User: The target is small ribosomal subunit protein bS16c: MVKLRLKRYGRKQQNTYRIVAIDAQSRREGRALEEVGFYNLRKDQTQLDILAIVNLIREGAQPTETVYDILRKAGIFERIKANP

The starting antibody Fv is: VH: EVQLVESGAEVKKPGASVKVSCKASGYTSTYALIHWVRQAPGQRLEWMGWINPNIDYPKYSQKFQDRVTITRDTSASTAYMELSSLRSEDTAIYYCARSDLETVGGIILTQPYRLDYWGQGTLVTVSS VL: QSALTQPASVSGSPGQSITISCTGTSSDIRGGNYVSWFQQHPGKAPKLMLYDDSKRASGVSSRFSGSKSGNTASLTISGLQAEDEADYYCSSYASFSRYVFGGGTKLTVL

Backbone model:
Amino acid sequence: MVKLRLKRYGRKQQNTYRIVAIDAQSRREGRALEEVGFYNLRKDQTQLDILAIVNLIREGAQPTETVYDILRKAGIFERIKANP
Amino acid sequence: EVQLVESGAEVKKPGASVKVSCKASGYTSTYALIHWVRQAPGQRLEWMGWINPNIDYPKYSQKFQDRVTITRDTSASTAYMELSSLRSEDTAIYYCARSDLETVGGIILTQPYRLDYWGQGTLVTVSS
Amino acid sequence: QSALTQPASVSGSPGQSITISCTGTSSDIRGGNYVSWFQQHPGKAPKLMLYDDSKRASGVSSRFSGSKSGNTASLTISGLQAEDEADYYCSSYASFSRYVFGGGTKLTVL
Repeated sequence: MVKLRLKRYGRKQQNTYRIVAIDAQSRREGRALEEVGFYNLRKDQTQLDILAIVNLIREGAQPTETVYDILRKAGIFERIKANP
Repeated sequence: EVQLVESGAEVKKPGASVKVSCKASGYTSTYALIHWVRQAPGQRLEWMGWINPNIDYPKYSQKFQDRVTITRDTSASTAYMELSSLRSEDTAIYYCARSDLETVGGIILTQPYRLDYWGQGTLVTVSS
Repeated sequence: QSALTQPASVSGSPGQSITISCTGTSSDIRGGNYVSWFQQHPGKAPKLMLYDDSKRASGVSSRFSGSKSGNTASLTISGLQAEDEADYYCSSYASFSRYVFGGGTKLTVL
């Protein structure tokens, strides 16, 4: 099962994250299948690779609650409904 | 008016590297993706990769991932494509292209990949 | 990387309609993968005509329309004009850095 989750890259507490697709069977953070977005909390900046995310969700990927809220704000689920 | 201006034509020997630049000018979105696409004479277009210049996070096609490096200089509004270990079959016109971005709810969407604006192309000739 | 399959050439007379097909695998063309169409005149960079399967780029005539069914996308040009003579490429984006172009179709206006 593939999950869509945030992965931190902010070593200086700059709160920089990537949105990654990762195998839920991995109990360690080490094997991202693809990086599909970027979130910078400091700059309040979010960027999404919509086509990659839509395809992953259609294939059964499950976003975490935080990623789900980001995708909902971006209208991702509406796009999926419009083109099932 | 958005313009993408590429560096001039280059002639290289097999085994060398080439670095092509792509400078954006005119009105531009801060969050455009820059793609690199090549076309050998009489051949189809081949996608090589793209970079999101805001995050310095390139993506590469599987065919080129071992030889291509895509970078950017945000202060100069310029992206670069470097192809190493050149062979004669790398003779082609190398285009940069950009996709306009869409914003929904304050979120920047990198899709769809529309390639709205194209550079003029850079001819790279690889010959001994 | 795989290519999308297009006819090598198509032709039509001024005023007629023509259709250019673009066929791939289900992973290339299926419902989540947006298809774009490009026009390329000799010696020029490609120009985006359609994106998201059927949406026209800015300034593109309503004579150009697009559709997608199954594993095949189609570009239709109605009211064919001499300046439509060019090469036409389809493309699709699949996830995981799989952006593919078709082999191109030469349109001749007779």

Where does it sit?

Expert: In the model, heavy-chain CDR-H3 pairs backbone to backbone with the target strand at Thr46 and Leu48, and reaches helix residues Ile50, Lys73, Ala74 and Arg79. CDR-H2 meets target Glu34, Glu35, Phe38 and Gln47, while the light chain lies against Glu34, Leu51 and Leu56. All structures and binding outcomes here are computed, and none is measured. Numbering is sequential along each chain, and each step is compared with the reference, the best design so far.

User: Characterise the binding outcome of heavy-chain Ile108Val + Thr110Ile with light-chain Ser95Asn.

Expert: Predicted binding is essentially unchanged, so the reference stays. Val108 keeps isoleucine's backbone hydrogen bonds to target Thr46 and Leu48. Ile110 loses threonine's side-chain bond to Leu48, but keeps the backbone pairing and extends it to Ile50. Light-chain 95 has no lasting contact either way. Both heavy-chain replacements remain beta-branched, which probably suits strand pairing.

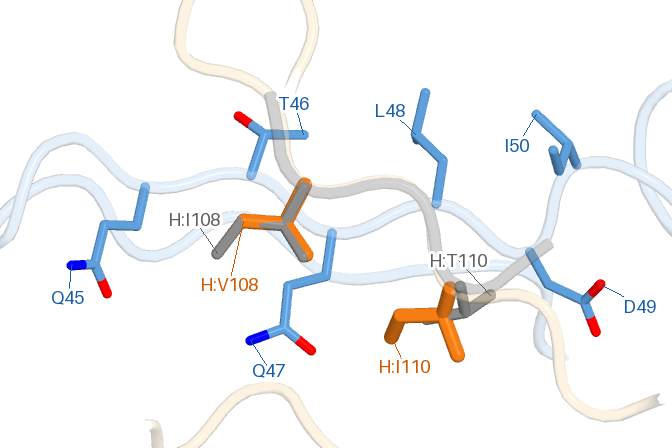
Heavy-chain Ile108Val + Thr110Ile beside target Gln45 to Ile50, with old side chains gray, new ones orange and target residues blue. These views use one predicted model apiece and draw its polar contacts as dashes; the description keeps to bonds found in a majority of the models.

User: I need a binder at least as good as the reference. Does heavy-chain Ile107Met + Leu109Asn with light-chain Tyr34Phe + Ser97Phe clear that bar?

Expert: No, it is predicted to fall short, and it cannot be placed reliably on the target. In the reference, heavy-chain Ile107 and Leu109 cover a largely greasy patch including target Leu48, Ile50 and Ala74. Light-chain Tyr34 rests on Leu51, and Ser97 grazes Glu34. Polar asparagine may suit that patch poorly, but no swap is isolated.

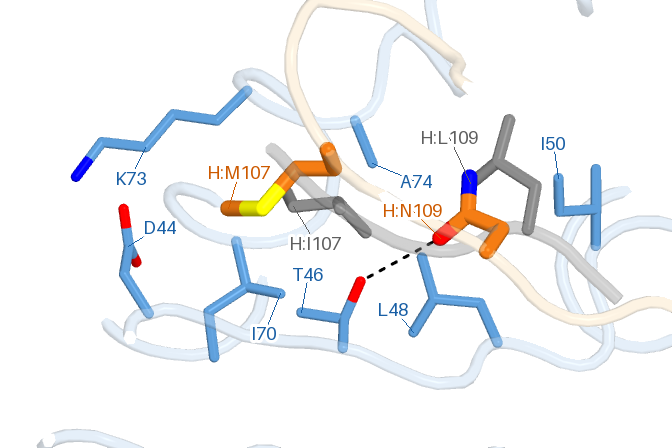
Heavy-chain Ile107Met + Leu109Asn near target Leu48, Ile50, Lys73 and Ala74.

User: Would heavy-chain Gln111Arg be a gain or a loss for binding?

Expert: Neither one, by prediction, and it is not kept. This CDR-H3 arginine leans on target Ile50 as glutamine did, but brings positive charge near Arg79. Elsewhere, heavy-chain Asn54 gains a hydrogen bond to Gln47 and Lys59 loses its salt bridge to Glu34.

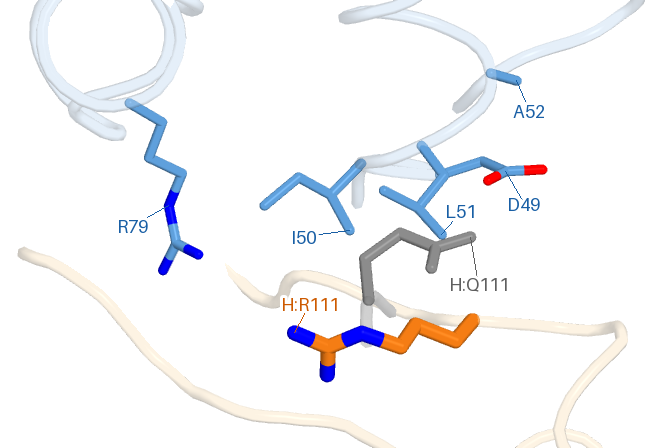
Heavy-chain Gln111Arg near target Ile50 and Arg79.

User: How's binding affected by heavy-chain Gly105Ala with light-chain Gly32Asn + Ser97Gly?

Expert: Positively, the predictions say, and this becomes the reference. Light-chain Gly32 only brushed target Arg58, whereas Asn32 hydrogen-bonds to Glu59 and, through its backbone, to Asn55. Heavy-chain Ala105 now grazes Lys73, and light-chain 97 gives up a faint touch on Glu34. The new polar bonds may help, though the credit cannot be divided here.

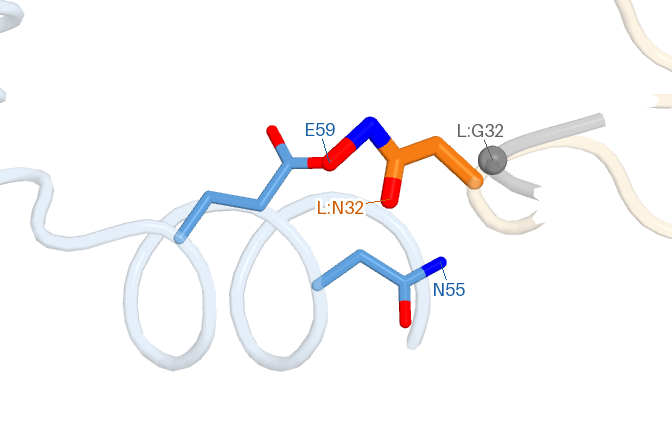
Light-chain Gly32Asn with target Asn55 and Glu59, the old binder laid onto the new pose.

User: Rate heavy-chain Tyr31Asp as a modification.

Expert: Neutral, most likely, in the model, so the reference stands. This CDR-H1 tyrosine met target Gln45 and Gln47 at the start, but has no lasting contact in the current reference. Neither does aspartate, which may explain the tolerance.

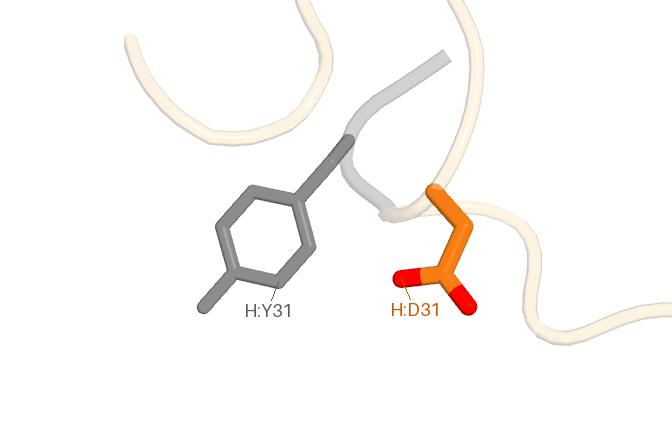
Heavy-chain Tyr31Asp, with no target residue close enough to draw.

User: Characterise the outcome of heavy-chain Pro58Thr + Leu101Asn + Gln111Arg with light-chain Ala94Val.

Expert: Predicted binding improves, and all four swaps enter the reference. None of the new side chains holds the target, and position 111 leaves target Ile50. However, heavy-chain Tyr57 gains contact with Gly37 and Phe38, including a hydrogen bond to the Gly37 backbone. Removing the neighbouring proline might let it settle there, but that is an inference from a combined change.

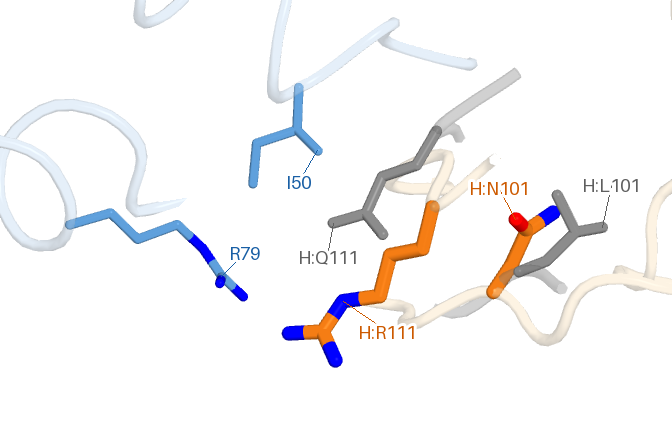
Heavy-chain Gln111Arg + Leu101Asn, with target Ile50 and Arg79.

User: Does heavy-chain Leu109Gly with light-chain Asn33Ser + Tyr34Asp + Phe96Trp at least match the reference?

Expert: No, it is predicted to fall far short. Heavy-chain Gly109 hardly reaches target Leu48 and Ile50, which leucine covered. In the light chain, Ser33 grazes Leu51 instead of Asn55, and Asp34 sets a charge against that hydrophobic leucine. Trp96 moves from Glu34 to spread over Val36, Gly37 and Gln47 to Asp49. Its broader contact evidently does not rescue the combination, and losing the heavy-chain leucine is a plausible cost.

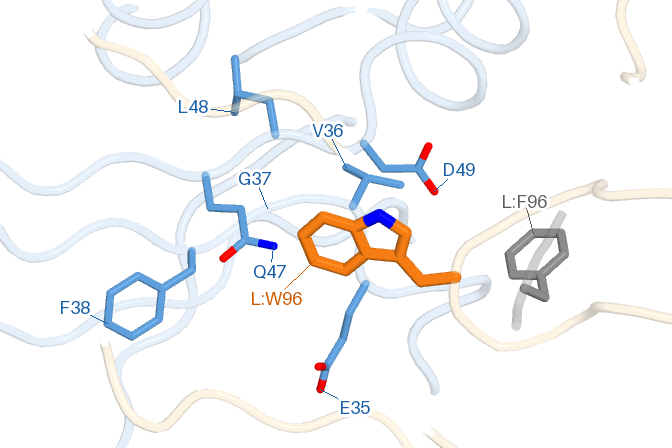
Light-chain Phe96Trp near target Val36, Gly37 and Gln47 to Asp49, the old binder laid onto the new pose.

User: Would heavy-chain Asn52Ile be a gain or a loss?

Expert: A predicted loss. In CDR-H2, Asn52 hydrogen-bonds to target Gln47, while isoleucine can only lie against it. Heavy-chain Ile55 also loses Gln47 and Tyr57 loses Gly37, and new bonds from Tyr31 do not make up the difference. This lone swap suggests that Gln47 wants a polar partner here.

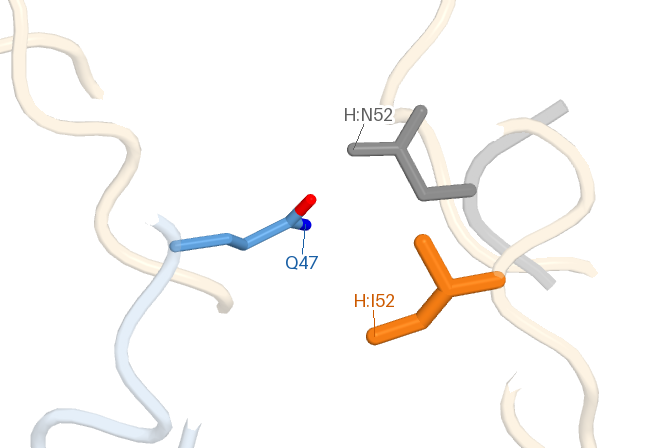
Heavy-chain Asn52Ile beside target Gln47.

User: How's binding affected by heavy-chain Leu33Ser + Tyr57Gly + Ile108Asn with light-chain Phe96Tyr?

Expert: Very negatively, by prediction, with no dependable pose to inspect. In the reference, heavy-chain Tyr57 lies across target Arg18, Gly37, Phe38 and Gln47 and hydrogen-bonds to Glu35, which glycine has no side chain to do. Heavy-chain Ile108 pairs with the target strand and Leu33 skims Gln47, while light-chain Phe96 meets Glu34. Several supports may fail together.

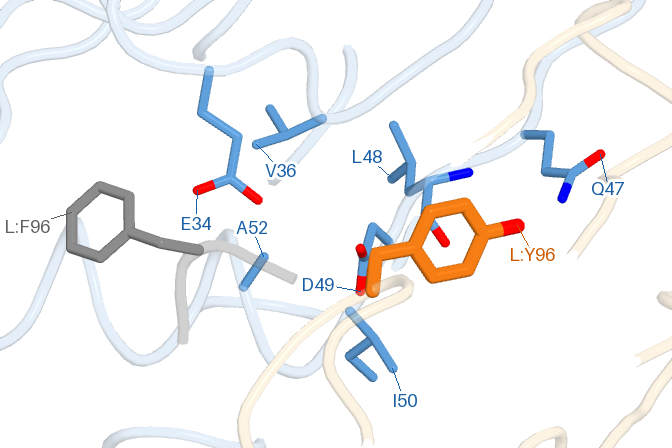
Light-chain Phe96Tyr near target Glu34, Val36 and Asp49, the variant laid onto the earlier design's pose.

User: Rate heavy-chain Tyr57Ile + Leu109Asp with light-chain Ser95Gln + Phe96Asn.

Expert: Very harmful, most likely, and the modelled pose shifts. Heavy-chain Ile57 touches target Tyr9 and Phe38 but lacks tyrosine's hydrogen bonds. Asp109 loses Leu48 and puts a charge beside Ile50. Light-chain Gln95 makes no lasting contact, and Asn96 only skims target Leu33 and Glu34. Heavy-chain Glu102 also loses its salt bridge to Arg79, so the damage appears widespread.

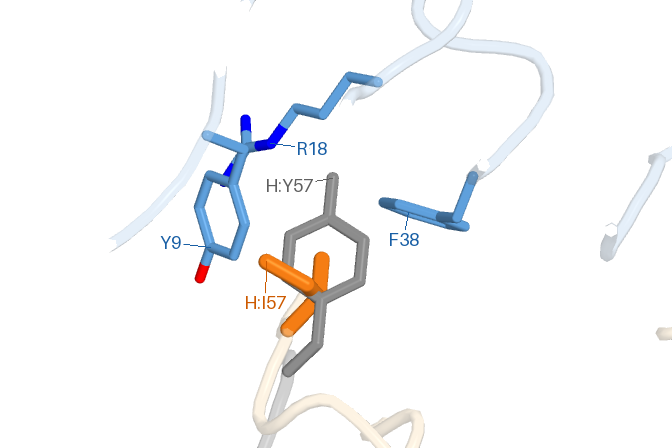
Heavy-chain Tyr57Ile with target Tyr9, Arg18 and Phe38, the old binder laid onto the new pose.

User: Characterise the outcome of heavy-chain Arg114Glu with light-chain Gly97Ser.

Expert: Computed binding improves, giving a new reference with the original light-chain Ser97 restored. Neither position holds the target before or after, so contacts do not explain the gain. An effect on loop shape or overall charge is possible.

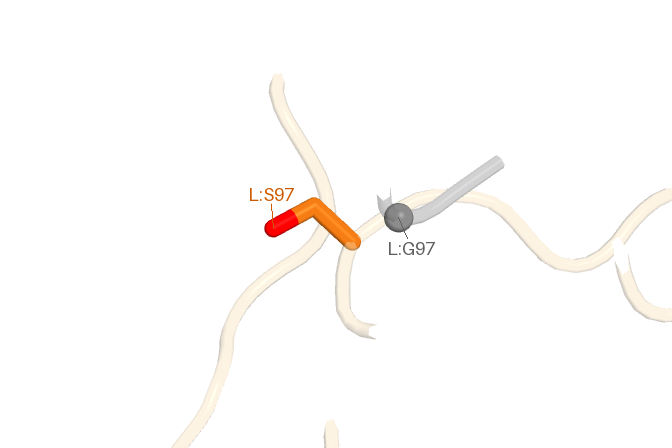
Light-chain Gly97Ser, with no target residue close enough to draw.

User: Does heavy-chain Ala105Gly clear the bar set by this reference?

Expert: No, it is predicted to fall short, so Ala105 stays. Both residues merely brush target Lys73, leaving contacts uninformative. This reversal does isolate alanine's value in the current design, perhaps because it restrains CDR-H3 more than flexible glycine does.

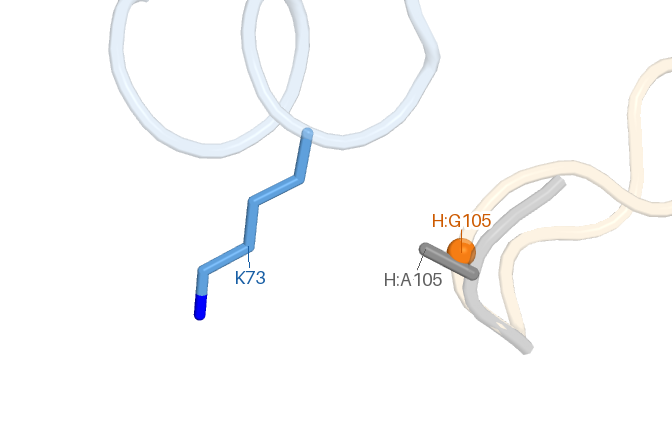
Heavy-chain Ala105Gly beside target Lys73.

User: Would heavy-chain Leu33Asn + Asn101Ala + Ile108Leu + Leu109Ser be a gain or a loss?

Expert: A large predicted loss. Heavy-chain Leu108 keeps the backbone bond to target Thr46 but loses Leu48 and Gln47, and Ser109 only grazes Ile50. Heavy-chain Thr110 lets go of Leu48, and Glu102 of Arg79. Positions 33 and 101 had only faint contact with Gln47 to begin with. The strand pairing seems to unravel, possibly from losing beta-branching at 108 and hydrophobic bulk at 109.

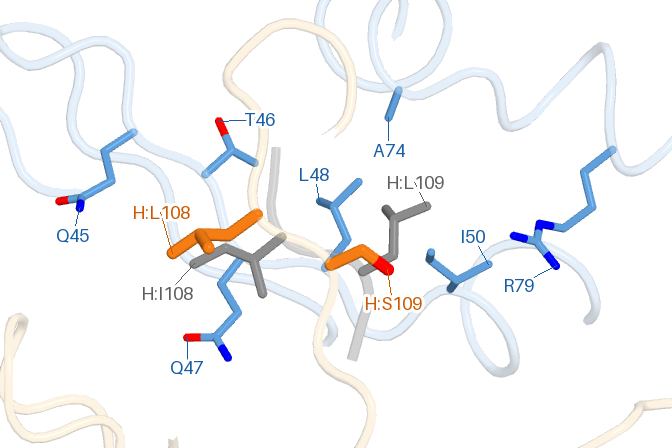
Heavy-chain Ile108Leu + Leu109Ser near target Thr46, Gln47, Leu48 and Ile50.

User: How's binding affected by heavy-chain Pro112Ala?

Expert: Positively, in the prediction, and it becomes the reference. Neither residue holds the target, but nearby heavy-chain Thr110 trades its side-chain bond to target Leu48 for backbone pairing with Ile50. Light-chain Phe96 also gains Gln47. Removing proline's constraint may let CDR-H3 follow the target strand further.

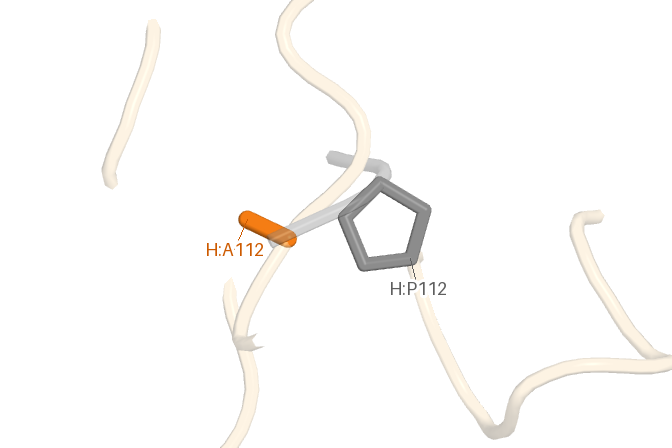
Heavy-chain Pro112Ala, with no target residue close enough to draw.

User: Rate heavy-chain Trp50Ser with light-chain Asn33Met + Phe96Ser.

Expert: Harmful, most likely, by prediction, so it is not kept. Light-chain Phe96 here covers target Val36 and Gln47 to Asp49, whereas serine hydrogen-bonds to Glu34 and the Glu35 backbone. Light-chain Met33 loses asparagine's contact with Leu51, and heavy-chain Ser50 loses a faint touch on Gln47. The new polar bonds may be a poor exchange for aromatic packing, though no swap is isolated.

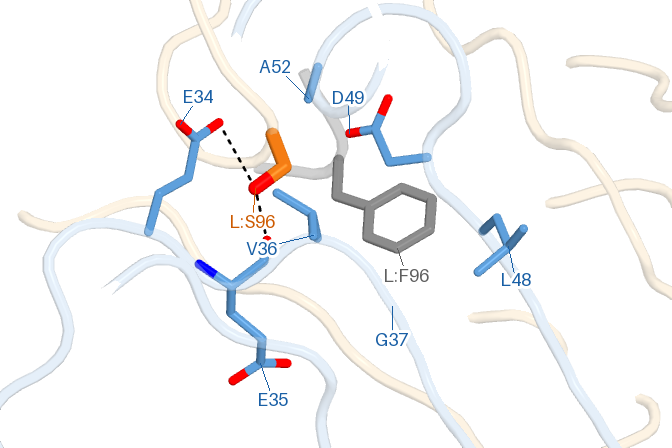
Light-chain Phe96Ser near target Glu34, Glu35, Val36 and Asp49.

User: Which design is best overall?

Expert: The reference reached with heavy-chain Pro112Ala, which has a confidently modelled interface and is predicted to bind far better than the start. It carries heavy-chain Pro58Thr + Leu101Asn + Gly105Ala + Gln111Arg + Pro112Ala + Arg114Glu and light-chain Gly32Asn + Ala94Val.

Its sequence is: VH: EVQLVESGAEVKKPGASVKVSCKASGYTSTYALIHWVRQAPGQRLEWMGWINPNIDYTKYSQKFQDRVTITRDTSASTAYMELSSLRSEDTAIYYCARSDNETVAGIILTRAYELDYWGQGTLVTVSS VL: QSALTQPASVSGSPGQSITISCTGTSSDIRGNNYVSWFQQHPGKAPKLMLYDDSKRASGVSSRFSGSKSGNTASLTISGLQAEDEADYYCSSYVSFSRYVFGGGTKLTVL

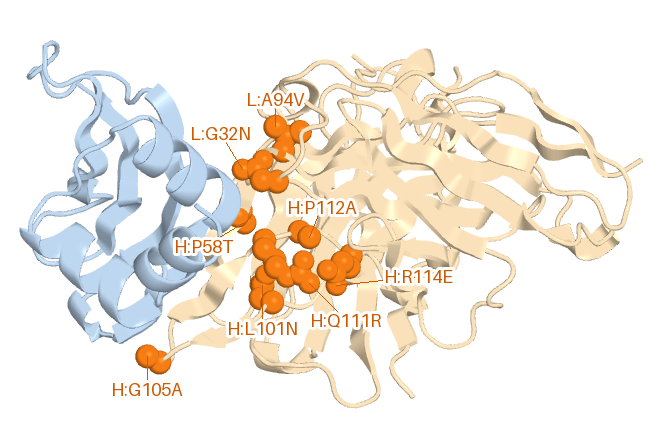
The whole final complex, target pale blue and binder pale orange, with side chains that differ from the start as orange spheres.

User: What does this target want from a binder?

Expert: The predictions favor a CDR-H3 that pairs with the backbone of target Thr46, Leu48 and Ile50. That goes with beta-branched residues at heavy-chain 108 and 110, and hydrophobic Ile107 and Leu109 over the patch around target Leu48. Heavy-chain Val104 against Ala74 and acidic Glu102 opposite Arg79 complete that side. Alanine is favored over glycine at heavy-chain 105 and over proline at 112.

Around this core, they favor heavy-chain Asn52 as a polar partner for target Gln47, and Tyr57 for both its ring and its hydrogen bonds near Glu35 to Phe38. In the light chain, Phe96 covers target Val36 and Gln47 to Asp49, while Asn32 and Tyr93 flank Leu51 and hydrogen-bond to Asn55 and Asp49 respectively.

They argue against isoleucine at heavy-chain 52, small or polar residues at heavy-chain 109, and replacing heavy-chain Tyr57 or light-chain Phe96. Only the first of those warnings rests on a lone swap; the others come from combinations that consistently lose predicted binding.